User: My target is the vesicle-fusing ATPase from Arabidopsis, possibly just one domain of it, and I have an 81-residue minibinder.

Target sequence: MAGARSKADVTSPLRYDERLRILEAATEKMRKEGALDSNLNLGVIASRTVNYDRPELELLVRLAQGNALSTQLLRKRGDPTTEGLKLTIGDFTSAMVDVKPASENESSSSSP

Starting binder: MSEEEERELEELAEALIELHDKAGLEDFLDGFVEEFERRMRNPEAYREYLERELGSPEEAEKAIRRFEALVRVFKEYKARQ

Modelled complex:
């Protein structure tokens, strides 16, 4: 029994290159269509998402994409043009406020 | 529903199609639907947020109705594909 759990191999965190690969895969279509801001560096996002697992990273990308569209619709008073619709580092920063890794996730206060 | 609200929905639907046909909108649409649904898990908080962003409770409620209609249009458009 003691040897069956040598390390946290069930919950081992993803490495930087694995996180970067997930982010690149999730944004590949947008890159090909030119919908990634030229200043968006996914390596920076990967470095800021330590302890995120695959579902959390995939959710992060989806919410960043949603933030890009919802923000444009709110700011431009519903101007729905594709002009300026790009995924930016700011969209990821906003999404990180909403998506936390499970190790930092506090669903409710432990004290009343 | 008023004729004005129907016209606004038609304009949004046209914009949706144009966005889908350019720049990989499908990924933005999926994200928009998911973000909206997560925000609406606490609709009071989302109304307060929109009220601060838009400056009035009427505009916040209008934005929520527009986003609900957009989510419906997005889902119907994808089902047609």
């Amino acid at each position: 029994m003691a040897g069956a759990r040598s390390k946290a191999d069930v919950t081992s965190p993803l490495r930087y290159d694995e996180r970067l690969r997930i982010l690149e895969a999730a944004t590949e279509k947008m890159r090909k269509e030119g919908a990634l801001d030229s200043n968006l560096n996914l390596g920076v996002i990967a470095s800021r998402t330590v302890n995120y697992d695959r579902p959390e990273l995939e959710l992060l990308v989806r919410l960043a994409q949603g933030n890009a569209l919802s923000t444009q619709l709110l700011r431009k008073r519903g101007d729905p043009t594709t002009e300026g619709l790009k995924l930016t580092i700011g969209d990821f920063t906003s999404a990180m406020v909403d998506v936390k890794p499970a190790s930092e996730n506090e669903s409710s206060s432990s004290s009343p | 529903m008023s004729e004005e609200e129907e016209r606004e929905l038609e304009e949004l639907a046209e914009a949706l199609i144009e966005l889908h046909d350019k720049a990989g909108l499908e990924d933005f649409l999926d994200g928009f639907v998911e973000e909206f649904e997560r925000r609406m898990r606490n609709p009071e908080a989302y109304r307060e947020y929109l009220e601060r962003e838009l400056g009035s409770p009427e505009e916040a409620e209008k934005a929520i109705r527009r986003f609900e209609a957009l989510v419906r249009v997005f889902k119907e458009y994808k089902a047609r594909q």

What is the site like?

Model: It is mostly helical. Target L59, L63, L69, L73 and L74 form a nonpolar surface around G66, bordered by polar residues such as K29, R62 and Q65 and by a loop carrying P80 and T82. The binder's second helix makes most of the contacts. All structures here are computed, so every effect on binding is a prediction rather than a measurement.

User: Should F67Y in the binder be avoided?

Model: Yes, predicted binding drops. F67, in the fourth helix, rests against target L73 and L74. Tyrosine keeps both contacts and hydrogen-bonds to the backbone of target S70, while binder L19 loses target P80. The new bond may not repay the cost of burying a hydroxyl. The starting design remains the reference, the best so far.

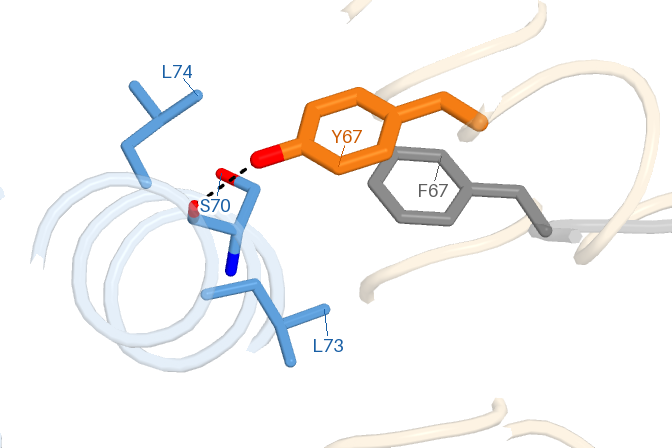
F67Y beside target S70, L73 and L74, with the old side chain gray, the new one orange and target residues blue. The close-ups each come from a single predicted structure, whose polar contacts are dashed; only those that persist from model to model count as bonds in the text.

User: How does A15G alter the way the binder recognises the target?

Model: Predicted recognition is about the same. A15, in the first helix, touches target P80, whereas glycine has no lasting contact, and binder F28 also loses target L69. The methyl group seems to add little here. The mutation is not kept.

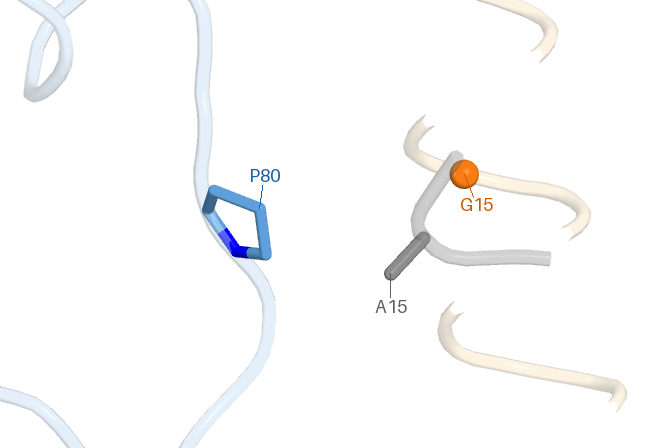
A15G beside target P80.

User: Would you expect E26P to destabilise the complex?

Model: No, modelled stability stays much the same. In the second helix, E26 trades its salt bridge with target K29 for proline packing against that lysine. Binder L25 and R39 gain target E33 and D98 respectively, while binder F28 loses target L69. These changes may cancel out, and the reference stands.

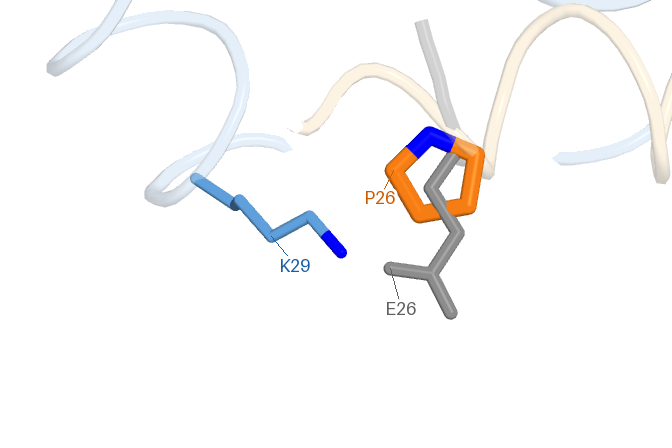
E26P beside target K29.

User: Does D27S push affinity up or down?

Model: Up, by prediction. D27, in the second helix, only grazes target K29 and Q65, whereas serine hydrogen-bonds to Q65. Binder L25 also gains target E33. A small, neutral hydroxyl seems to suit this polar edge, even though binder L19, E26 and F28 lose their respective contacts with target P80, K29 and L69. This variant becomes the reference.

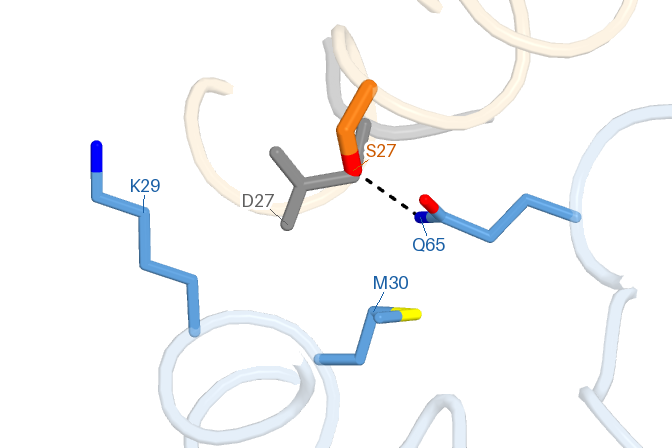
D27S beside target K29, M30 and Q65.

User: Should I expect R38V to leave binding intact, or change it?

Model: Expect it to stay roughly intact. Valine touches target L63 from the second helix just as arginine does, suggesting that this contact needs no charge. Binder L25 loses target E33, and binder S27 loses its bond to target Q65, without evident net cost. R38 stays.

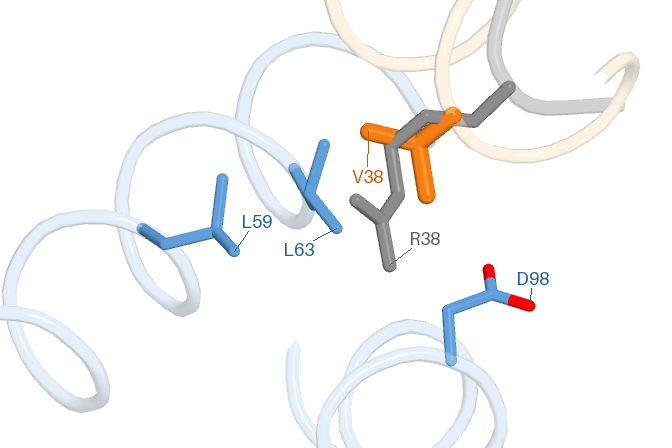
R38V beside target L59, L63 and D98.

User: Does binding get worse or better with E59Y?

Model: Worse, the prediction says. Binder E59, in the fourth helix, forms a salt bridge with target R77, and tyrosine finds no stable partner. Losing the charge pair probably explains the decline, and the mutation is dropped.

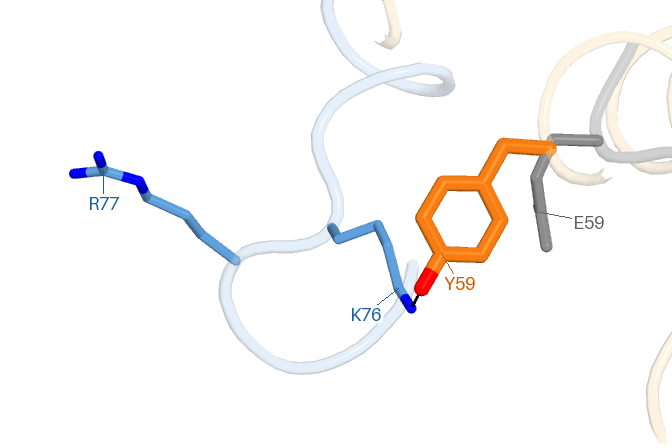
E59Y beside target K76 and R77.

User: Should G24W be avoided?

Model: Yes, computed binding falls. G24, in the loop before the second helix, only brushes target K29, M30 and E33. Tryptophan lies against all three and target A35, and binder E34 gains target L59. However, binder L25 loses target E33, and binder F28 loses target A35. The large ring may take surface that its neighbours use better, so G24 stays.

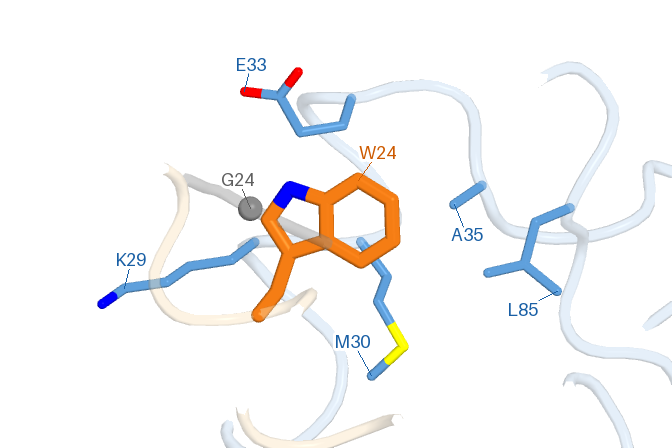
G24W beside target K29, M30, E33, A35 and L85.

User: What does G31T do to recognition?

Model: Predicted recognition becomes far worse. G31, in the second helix, makes only glancing contact with target R62 and G66. With threonine, the binder cannot be placed reliably, so its new contacts are unknown. The helices may approach too closely here to admit a branched side chain. The reference holds.

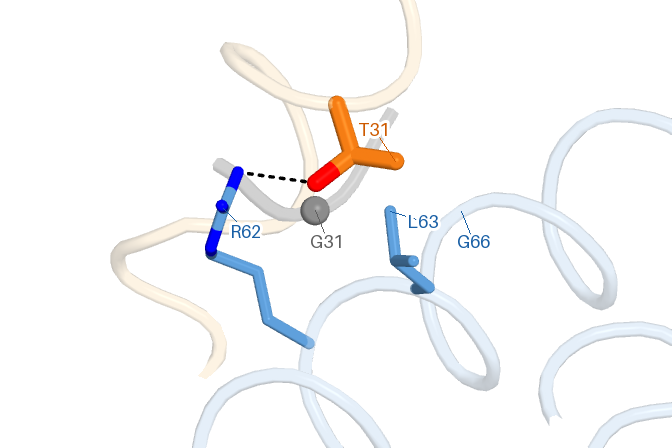
G31T beside target R62, L63 and G66.

User: Would F32E destabilise the complex?

Model: Yes, the modelled complex is greatly destabilised. F32 reaches from the second helix onto target L69, S70 and L73, while the glutamate variant has no trustworthy bound arrangement. It likely removes aromatic packing and puts a charge against leucines. F32 stays.

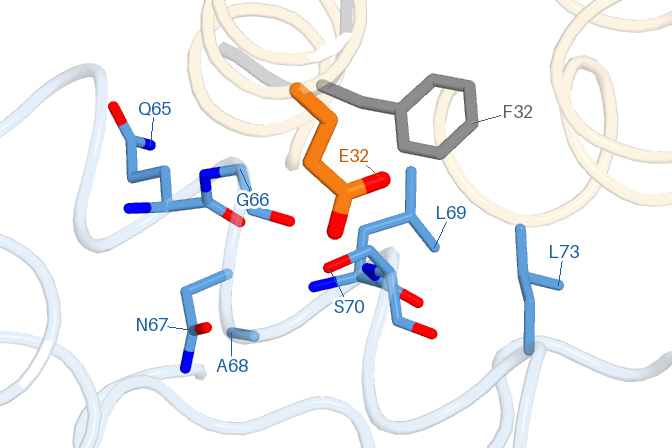
F32E overlaid on the reference pose, near target G66, L69, S70 and L73.

User: In your opinion, does E35L move affinity up or down?

Model: Predicted affinity goes up. E35, in the second helix, lies against target G66 and N67, hydrogen-bonding to target S70 and the N67 backbone. Leucine gives up those bonds, keeps the packing and adds target L63, while binder R39 gains target D98. A nonpolar side chain is plausibly cheaper to bury here than a carboxylate. E35L joins D27S in the reference.

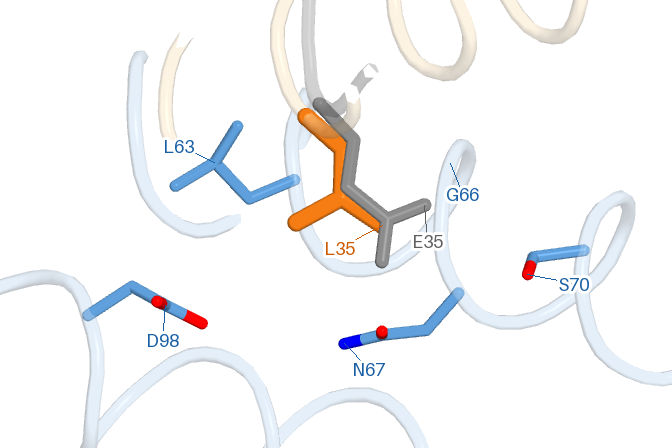
E35L beside target L63, G66, N67, S70 and D98.

User: Will R38L leave binding intact, or change it?

Model: It changes predicted binding for the worse. In this reference, R38 lies across target L59 and L63, while leucine meets only target D98. Valine keeps L63 and is neutral in the earlier background, so the lost packing may matter more than the lost charge. R38 is retained.

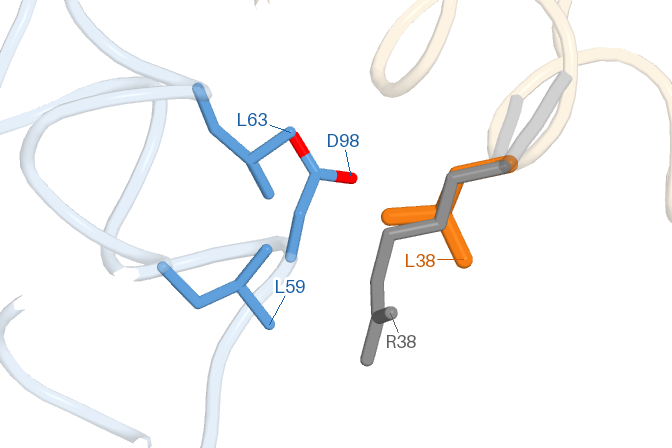
R38L beside target L59, L63 and D98.

User: Is binding worse or better with G31L?

Model: Far worse, by prediction. Where glycine skims target R62 and G66, leucine leaves no dependable binding geometry. Together with threonine, this suggests a lack of room, whatever the polarity. G31 stays.

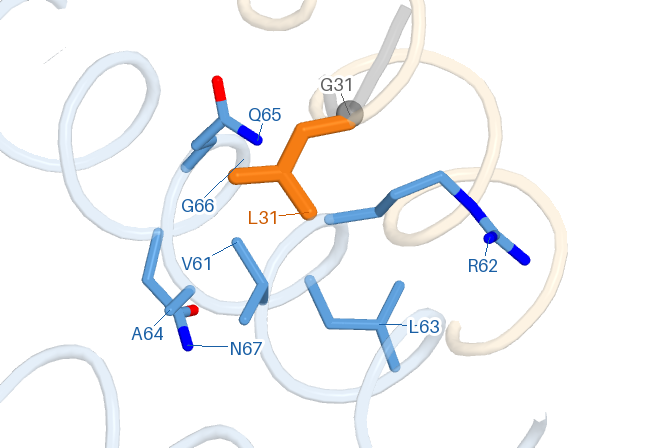
G31L overlaid on the reference pose, near target R62, L63, Q65 and G66.

User: Should L19A be avoided?

Model: No, it boosts predicted binding. L19, in the first helix, presses against target P80, whereas alanine hardly reaches P80 or T82. Yet binder A15 gains target P80, and binder L25 gains target T82. Trimming the side chain may let its neighbours settle against the target loop. L19A is carried into the reference.

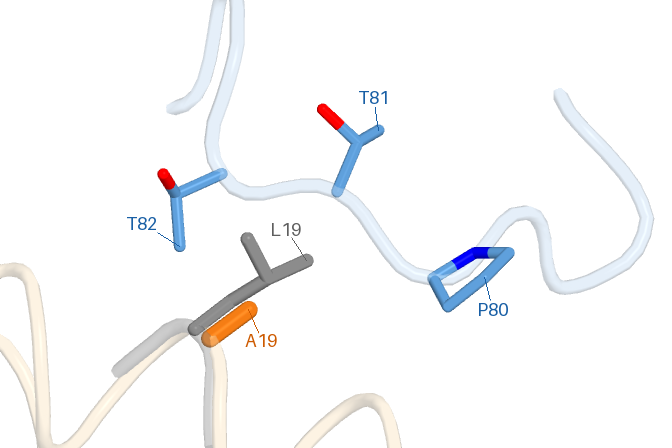
L19A beside target P80, T81 and T82.

User: How does F32S affect recognition?

Model: Modelled recognition worsens sharply. The ring's packing against target L69, S70 and L73 gives way to faint contact with target G66 and L69. Binder F28 and L29 pick up target K86 and L69, but binder H20, L25 and S27 each lose a contact. Since uncharged serine suffers as glutamate does, the missing ring is probably the main problem. The mutation is discarded.

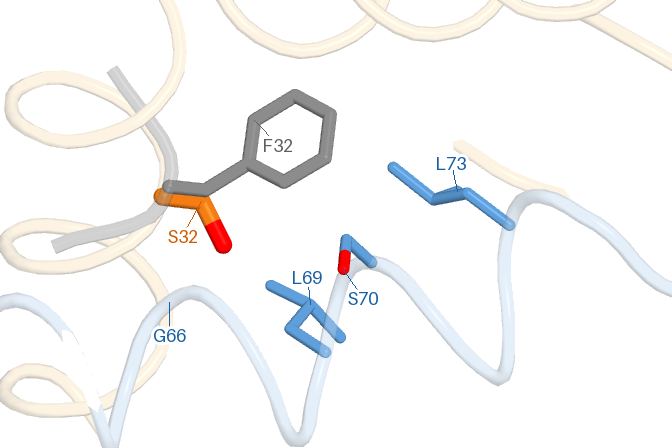
F32S beside target G66, L69, S70 and L73.

User: Would you expect A19N to destabilise the complex?

Model: Yes, predicted stability falls steeply. Alanine sits lightly by target P80 and T82, while asparagine makes no lasting contact. Binder A15, L16 and H20 lose target P80, L73 and T82 respectively. As with leucine, extra bulk may hold the helix off the loop, and an unpaired amide could add a further penalty. A19 stays.

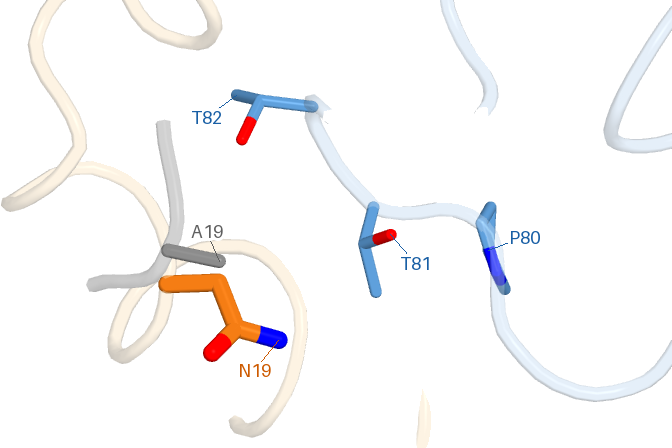
A19N beside target P80, T81 and T82.

User: Does E34R push affinity up or down?

Model: Neither, it seems from the prediction. E34, in the second helix, touches target L59 and L63 and forms a salt bridge with target R62. Arginine instead lies against R62, bringing like charges together, and binder R38 loses target L63. Binder D30 forms its own salt bridge with R62, which may compensate. The reference is unchanged.

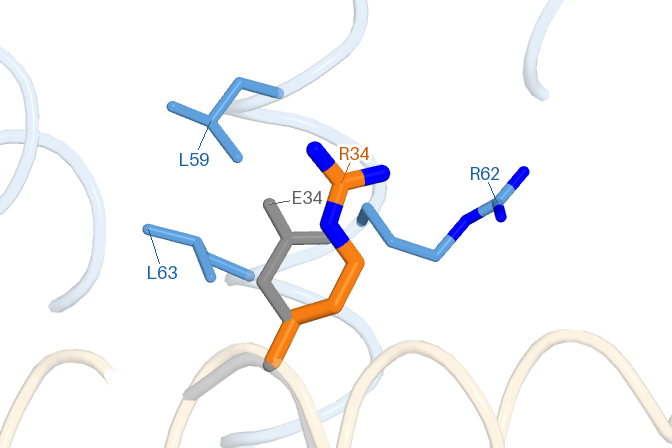
E34R beside target L59, R62 and L63.

User: Should I expect G24P to preserve binding, or change it?

Model: Expect a large change for the worse. Glycine just reaches target K29 and E33. Proline settles against E33, but binder A15 and L16 lose target P80, and L16 also loses target L73. Given that tryptophan does poorly too, this loop may need glycine's small size and backbone freedom to position the adjoining helices. G24 stays.

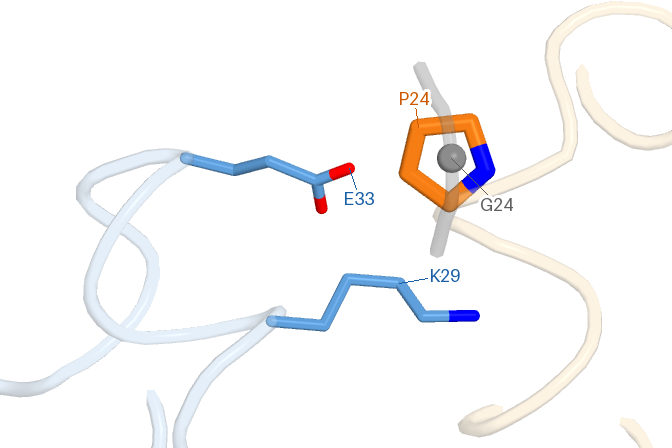
G24P beside target K29 and E33.

User: Which design is best overall?

Model: The one combining L19A, D27S and E35L. It is predicted to bind far better than the start, with a confidently modelled interface.

Final binder: MSEEEERELEELAEALIEAHDKAGLESFLDGFVELFERRMRNPEAYREYLERELGSPEEAEKAIRRFEALVRVFKEYKARQ

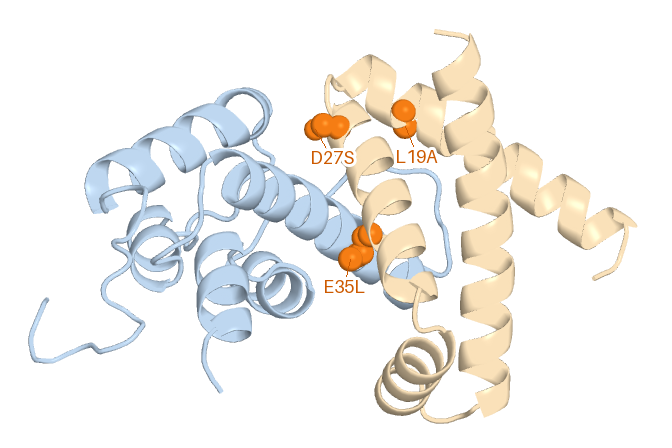
The final complex, with the target pale blue, the binder pale orange and side chains that differ from the start as orange spheres.

User: What does this target want from a binder?

Model: The predictions favor a closely fitting second helix with a nonpolar face: glycine at 31 opposite target G66, phenylalanine at 32 against target L69 and L73, and leucine at 35 reaching target L63. Binder F28 also packs broadly, though no variant tests it. Around this core, they favor phenylalanine at binder 67, a side chain at 38 that keeps contact with target L63, alanine at 19 beside the target loop, and glycine at 24.

At the polar edges, they favor serine at binder 27 for target Q65 and glutamate at binder 59 for target R77. Binder positions 15, 26 and 34 tolerate the one mutation tried at each. The predictions argue against adding bulk at binder 19, 24 or 31, removing the ring at 32, or placing leucine at 38 or tyrosine at 59 or 67.